The target is a tail fiber assembly protein from Enterobacteriaceae: MKNVIYFSASTCGFYDSRALSDYILRGTFPDDAVEMTEEEISHFYMVHTPVGKTLGSNAGRPSWTDTPPPSENELIAAAERKKKNLIDAANEYINSKQWPGKAAIGRLRSDELTQYNLWLDYLDEVESVNVDDPQNIIWPQRPEI

The starting design is a minibinder of 88 residues: SSLSLAERIAEVVENAFENADSERRLAYIRFANAFAAFVIKNGEVKSAEEVIEELLEKKLISEEEYKEHEEEFREFLEELFEVLKEAQ

Here is the predicted structure of the unmutated complex.
């Protein structure tokens, strides 16, 4: 019995003839599935994706397509994650120096107060970043030291 | 017999494939997929013919393709129906 591989452009997925009964029971065999040629199997099925490519379709057949750029929503989400990470890292650094507690009881040295103010200014700048325009963000630079 | 439902379906499919070209094999699979989904969802149906008529009326399978080999497709779906109903 020959093993046949089917491809569906609608799912960008591969379907093995040895599992047909399972696809039928689950109702998961796509209406647009087509039989792959031996050449297509060698180029697309269970092979490493070429650099900068993703599996797609052309005229119902498998094809390597350029990896799409991130959507605006994906860029906003990435910018939100970066903003949160920068804030968390700054607060972790500030707290590791015990500057808030020292400030509260008057134990900050003048060099520590200078540094603490620079980090608080940085936090203010990061918190003000507008992530809704993710392609035009200028990220504040961390204080030195 | 001790065959699983999946194994019984595989036997029905293999028998239908025996004298079918690639295009007709794809039609068998598409029809089986739509038919089995309908039978499993609608346990009150009484015959394969009832299910086939509904699938054609609702355009869930291609009437044009079905009629190309109507007798073979009907016999296949009747056999599939018996396997599916035994499992219920």
């Amino acid at each position: 019995m020959k093993n046949v591989i089917y491809f569906s452009a609608s799912t960008c997925g591969f379907y093995d003839s040895r599992a047909l009964s399972d696809y039928i029971l689950r109702g998961t065999f796509p209406d647009d599935a087509v039989e792959m040629t031996e050449e297509e199997i060698s180029h697309f099925y269970m092979v490493h994706t070429p650099v900068g490519k993703t599996l797609g379709s052309n005229a119902g057949r498998p094809s390597w397509t350029d990896t799409p750029p991130p959507s605006e929503n994906e860029l906003i989400a990435a910018a939100e994650r970066k903003k949160k990470n920068l804030i968390d890292a700054a607060n972790e650094y500030i707290n590791s120096k015990q500057w808030p507690g020292k400030a509260a009881i008057g134990r900050l040295r003048s060099d520590e107060l200078t540094q603490y103010n620079l980090w608080l200014d940085y936090l203010d700048e990061v918190e003000s970043v507008n992530v809704d325009d993710p392609q035009n963000i200028i990220w504040p630079q961390r204080p030195e030291i | 017999s001790s065959l699983s439902l999946a194994e019984r379906i595989a036997e029905v499919v293999e028998n239908a494939f025996e004298n079918a070209d690639s295009e007709r094999r794809l039609a068998y699979i598409r029809f089986a997929n739509a038919f089995a989904a309908f039978v499993i969802k609608n346990g009150e149906v009484k015959s394969a013919e009832e299910v086939i008529e509904e699938l054609l009326e609702k355009k869930l399978i291609s009437e044009e393709e079905y009629k190309e080999h109507e007798e073979e497709f009907r016999e296949f779906l009747e056999e599939l129906f018996e396997v599916l109903k035994e499992a219920q």

The site centers on a target helix bearing L20, S21, Y23, I24 and L25. Beside it lie Y6, on a strand, and the loop residues M1, V4, S17, F29, D31, A33 and E35. The binder meets this mix of nonpolar and acidic surface with its first two helices. All structures and binding outcomes here come from computation, not from measurement.

The first round makes the substitution A6M in binder helix 1, where the alanine has a backbone hydrogen bond with target S21. Is this variant expected to keep, gain or lose binding? It is likely to lose binding. The methionine rests on target L25, but the hydrogen bond disappears, as do the contacts of binder R30 with target D31 and binder N33 with target G27. Binder E14 and R25 reach target M1 and V4, though R25 also nears the like charge of target K2. These scattered shifts may cost more than the new packing returns, so the starting sequence remains the working design.

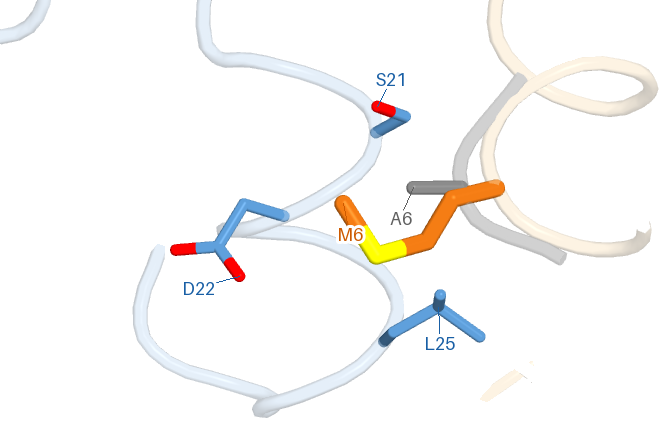
A6M is shown with target S21, D22 and L25; in the close-ups, the old side chain is gray, the new one orange and the target's residues blue. These views use one predicted model apiece and draw its polar contacts as dashes; the discussion ignores those that don't recur across predictions.

Binder A36, in helix 2, only grazes target I24. Would swapping the working design for the A36I variant improve predicted binding? No, it is a large setback, and the model cannot place the binder with confidence. A rigid, branched side chain may be too much for the space an alanine occupies here.

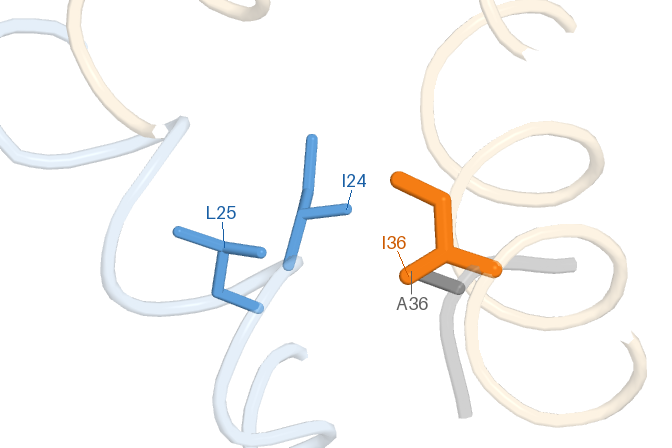
A36I is shown with target I24 and L25.

Binder I29, also in helix 2, lies against target Y6, L20 and F29. Relative to the working design, would I29Y be expected to raise or lower binding? Lower it, most likely, and by a lot. No dependable complex emerges. The three target residues form a nonpolar cluster that probably suits isoleucine better than a long ring tipped with a hydroxyl.

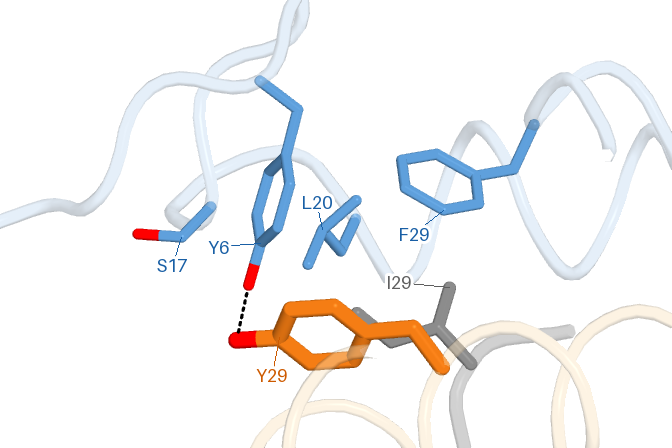
I29Y is shown with target Y6, S17, L20 and F29.

Binder A27 sits in helix 2 without lasting contact with the target. Should we expect A27L to keep, gain or lose binding? It is likely to gain, and A27L enters the working design. The leucine makes no lasting contact either, but binder R30 now hydrogen bonds to the backbone of target D31. The benefit seems indirect, perhaps through a better-seated helix.

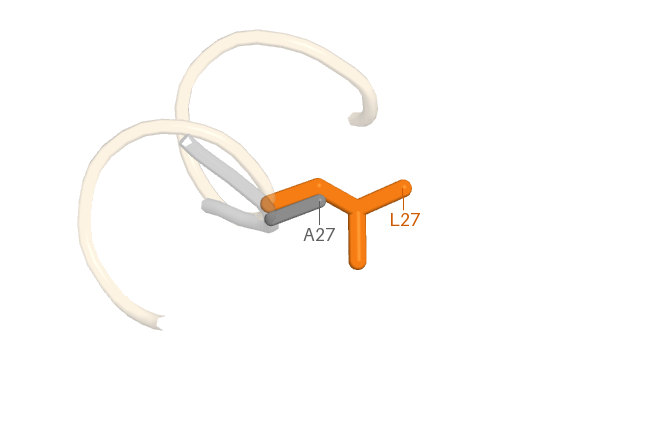
A27L is shown alone, with no target residue close enough to draw.

In helix 2, binder L26 leans on target Y6 and F29, while binder R30 hydrogen bonds to the backbone of target D31 and A33. Would moving to L26R+R30V improve predicted binding? No, it is a severe setback, leaving the binder's position uncertain. Arginine brings a charge to an aromatic patch, and valine has no side-chain hydrogen bond to offer. Either could be responsible, and this round cannot separate them.

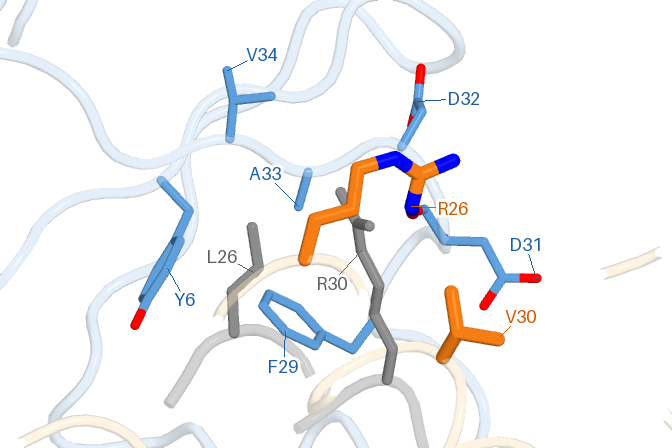
L26R+R30V is shown with target Y6, F29, D31, D32, A33 and V34.

Binder L5, near the start of helix 1, touches target L25. Would L5M be expected to raise or lower binding? Lower it sharply, most likely, with no trustworthy arrangement of the two proteins. Methionine is also nonpolar and of similar size, so the known contact does not explain a drop this large.

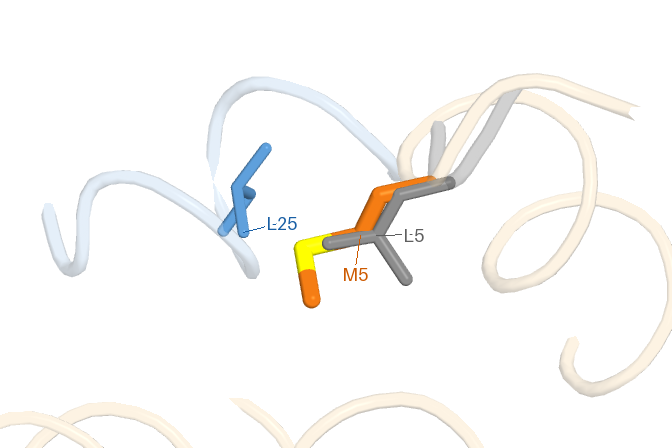
L5M is shown with target L25.

Binder N33, in helix 2, packs against target G27 and F29 and hydrogen bonds to the backbone of target T28 and F29. Binder K58, in helix 3, has no persistent target contact. Is the N33T+K58R variant expected to keep, gain or lose binding? It is likely to gain, and both substitutions are carried forward. The threonine just brushes target I24 and F29, the arginine finds no consistent partner in this model, and binder E14 picks up target M1. The asparagine's hydrogen bonds appear dispensable, but the contacts do not reveal which substitution helps.

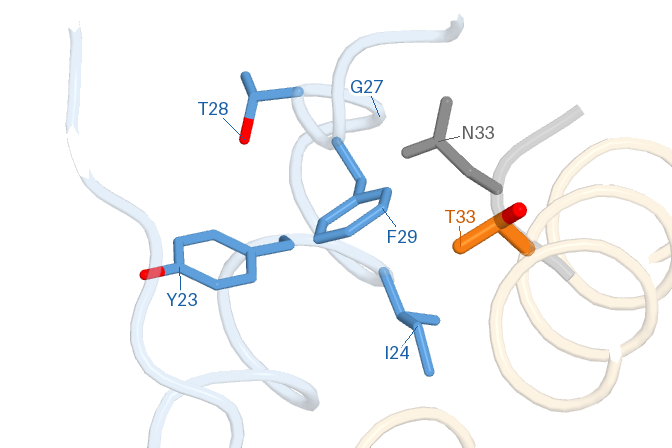
N33T is shown with target Y23, I24, G27, T28 and F29.

The next round returns to binder I29 and its neighbors, target Y6, L20 and F29. Would adopting I29E improve predicted binding? No, it is a major setback, with no reliable binding geometry. Glutamate would have to shed water in a nonpolar hollow without a positive partner. Together with I29Y, this suggests that the position needs a compact, wholly nonpolar side chain.

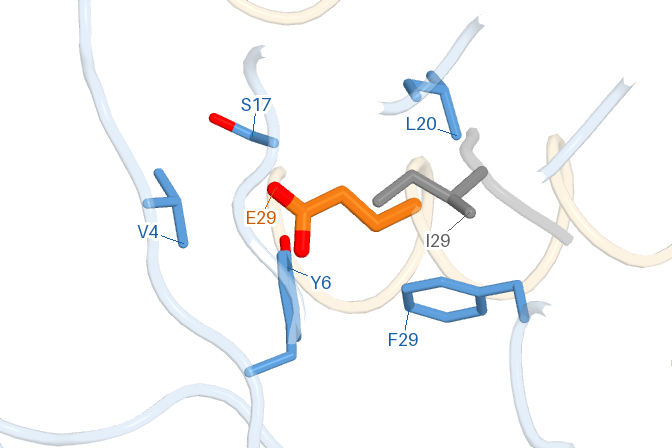
The I29E variant is laid onto the earlier design's pose, with target V4, Y6, S17, L20 and F29.

Neither binder E7, in helix 1, nor binder R25, in helix 2, holds a regular contact with the target at this stage. Relative to the working design, would E7D+R25F be expected to raise or lower binding? Lower it greatly, most likely, and the model settles on no convincing complex. The contacts give no explanation. Aspartate favors helices less than glutamate does, and phenylalanine removes a positive charge near target E35, but neither can be singled out.

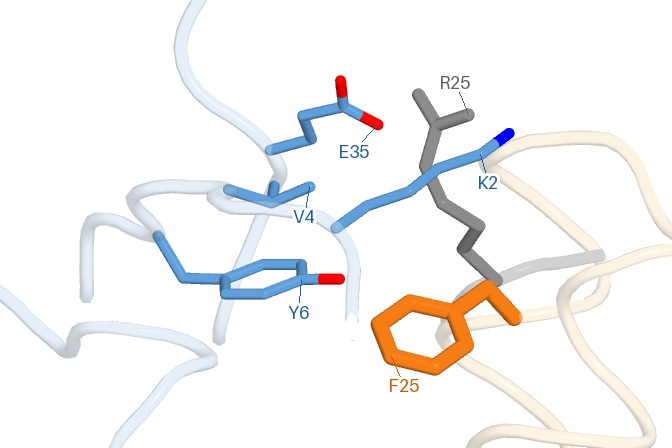
R25F is shown with target K2, V4, Y6 and E35.

Binder L26 still rests on the rings of target Y6 and F29. Is L26Y expected to keep, gain or lose binding? It is likely to lose a great deal, and the docking becomes uncertain. Aromatic rings can pair well, but this space may admit only something as compact and nonpolar as leucine. That reading would also fit the earlier variant with arginine here.

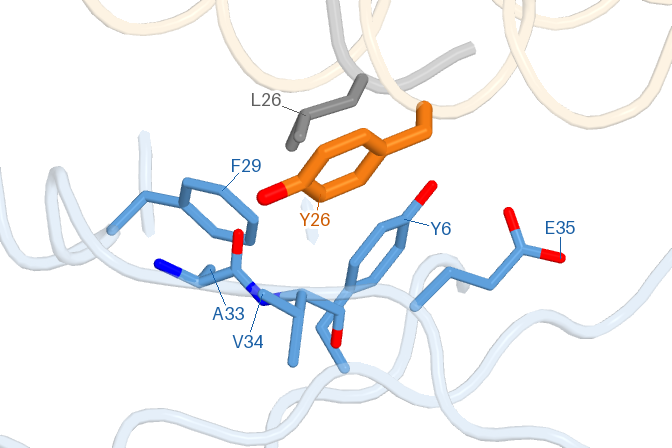
The L26Y variant is laid onto the earlier design's pose, with target Y6, F29, A33, V34 and E35.

Binder T33 makes only light contact with target I24 and F29. Would swapping the working design for T33L improve predicted binding? Yes, it is an improvement, and the leucine is kept. It packs against both target residues, and binder A6 gains packing on target S21, although binder S22 loses its hydrogen bond to target E35. Leucine probably fills a nonpolar gap that threonine leaves open, and it is also more comfortable in a helix.

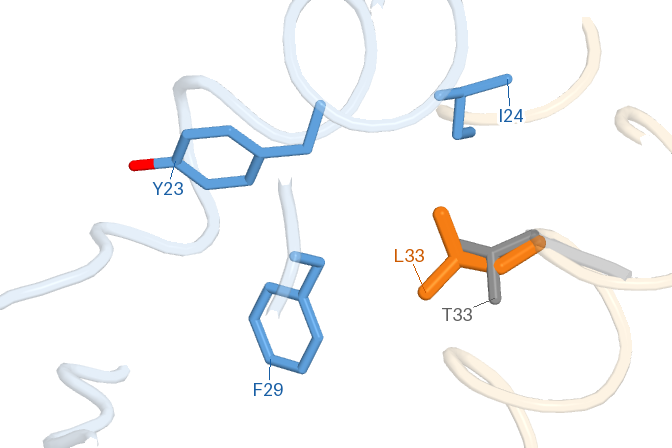
T33L is shown with target Y23, I24 and F29.

In the updated complex, binder L3, at the start of helix 1, lies on target L25. Would L3P be expected to raise or lower binding? Neither; it would likely leave binding about the same, so leucine stays. The proline has no sustained target contact, which suggests that this peripheral packing adds little. Proline also tends to be tolerated in the first turn of a helix.

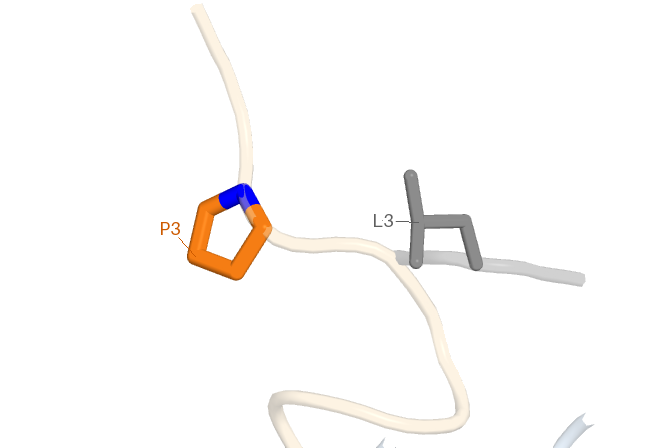
L3P is shown with the old binder laid onto the new pose and no target residue close enough to draw.

Binder I9, in helix 1, now packs against target I24. Should we expect I9L to keep, gain or lose binding? It is likely to keep it, and the working design is unchanged. Leucine meets the same target residue, so nonpolar bulk seems to matter more here than where the side chain branches.

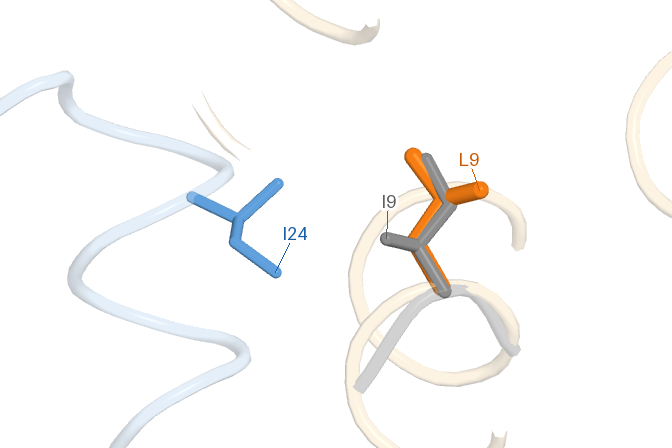
I9L is shown with target I24.

Binder E7, in helix 1, has come to rest against target S21. Would taking up E7S improve predicted binding? No, it is a lateral change and is set aside. The shorter serine hardly reaches target S21, so the glutamate's length and charge seem to contribute little.

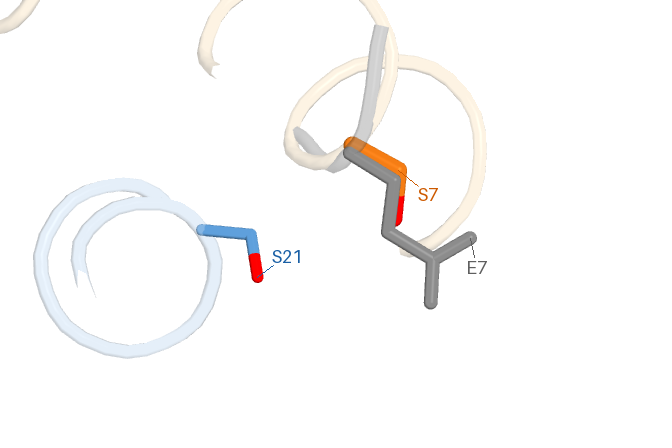
E7S is shown with target S21.

Binder S22, in helix 2, touches target E35. Relative to the working design, would S22A be expected to raise or lower binding? Neither, most likely, and serine remains. Alanine keeps only a faint contact with target E35. The serine had already lost its hydrogen bond, so there was probably little left to give up.

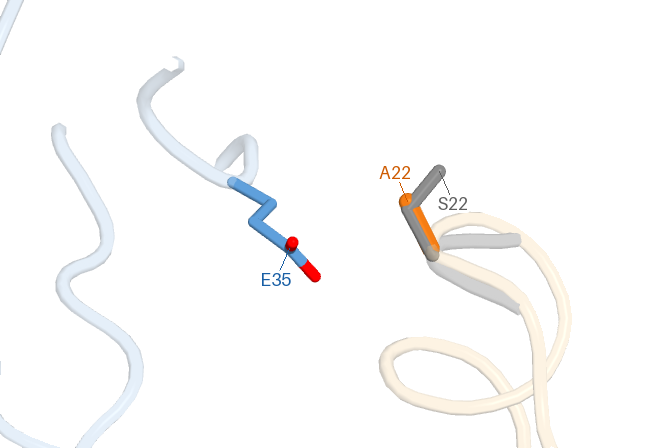
S22A is shown with target E35.

Binder F17, in helix 1, currently sits against target V4. Is F17I expected to keep, gain or lose binding? It is likely to keep it, and the substitution is not adopted. Isoleucine packs against target M1 instead, and binder S22 recovers its hydrogen bond to target E35. One nonpolar contact appears to stand in for another, with no need for a ring.

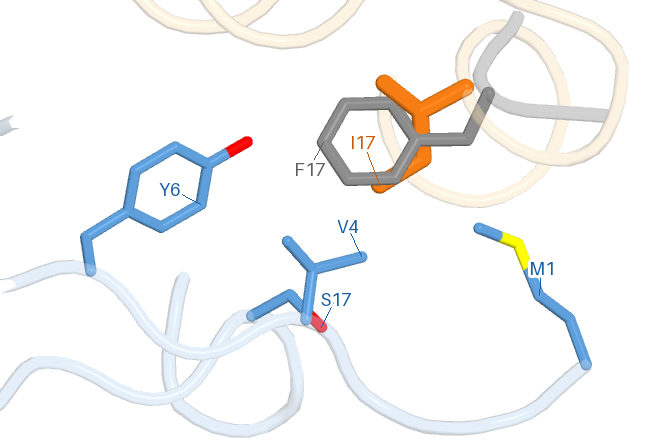
F17I is shown with target M1, V4, Y6 and S17.

Binder A6, in helix 1, now nestles against target S21, I24 and L25. Would swapping the working design for A6F improve predicted binding? No, it is a lateral move, and alanine is retained. The ring covers target I24 and L25 but gives up S21. Since phenylalanine is tolerated, size alone is unlikely to explain the earlier loss with methionine, though that was tried in a different working design.

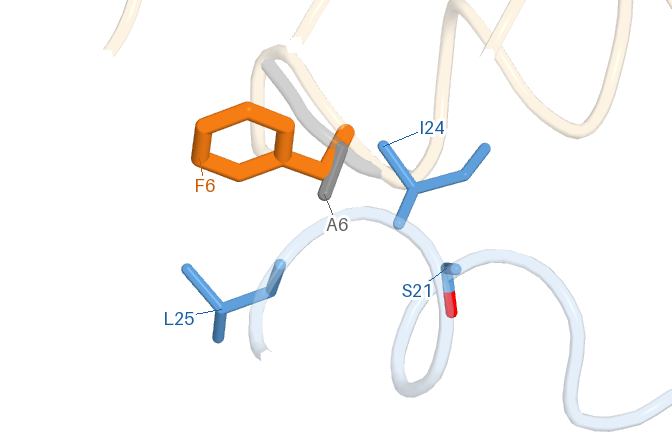
A6F is shown with target S21, I24 and L25.

The best design overall carries A27L+N33L+K58R. It is predicted to bind far better than the start, and its interface is modeled with confidence. Its sequence is: SSLSLAERIAEVVENAFENADSERRLLYIRFALAFAAFVIKNGEVKSAEEVIEELLERKLISEEEYKEHEEEFREFLEELFEVLKEAQ

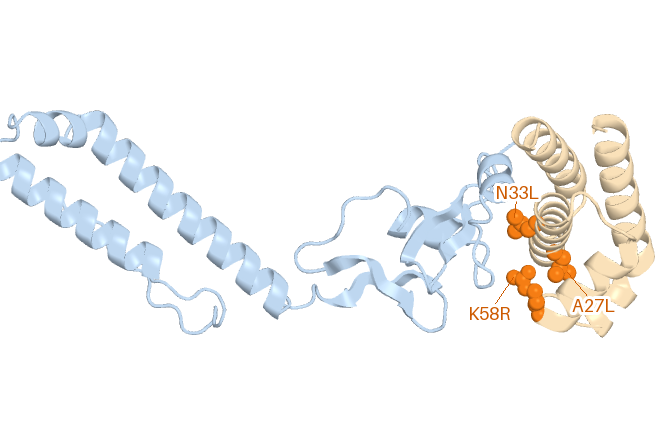
The whole final complex is shown with the target in pale blue, the binder in pale orange and the side chains that differ from the start as orange spheres.

The predictions favor a binder that covers target Y6, L20, I24 and F29 with aliphatic side chains from helix 2. That means leucine at binder position 26, isoleucine at 29 and leucine at 33, with a small alanine at 36. Leucine at 27 appears to help without touching the target. Helix 1 extends the nonpolar cover, mainly over target L20, I24 and L25, through binder A6, I9, A10 and V13.

Around that core, the modeled complex pairs arginines with the target's acidic residues. Binder R25 forms a salt bridge with target E35, binder R58 forms one with target D31, and binder R30 hydrogen bonds to the backbone of D31. None was changed alone, so their separate worth is uncertain. Binder positions 3, 7, 9, 17 and 22 each accept the single substitution tried there, as does 6 with phenylalanine, with no predicted gain.

The predictions weigh against tyrosine at binder position 26 or 29, glutamate at 29, isoleucine at 36, methionine at 5 or 6, and the pairs L26R+R30V and E7D+R25F. What they favor is a snug nonpolar center, with charges kept to the rim.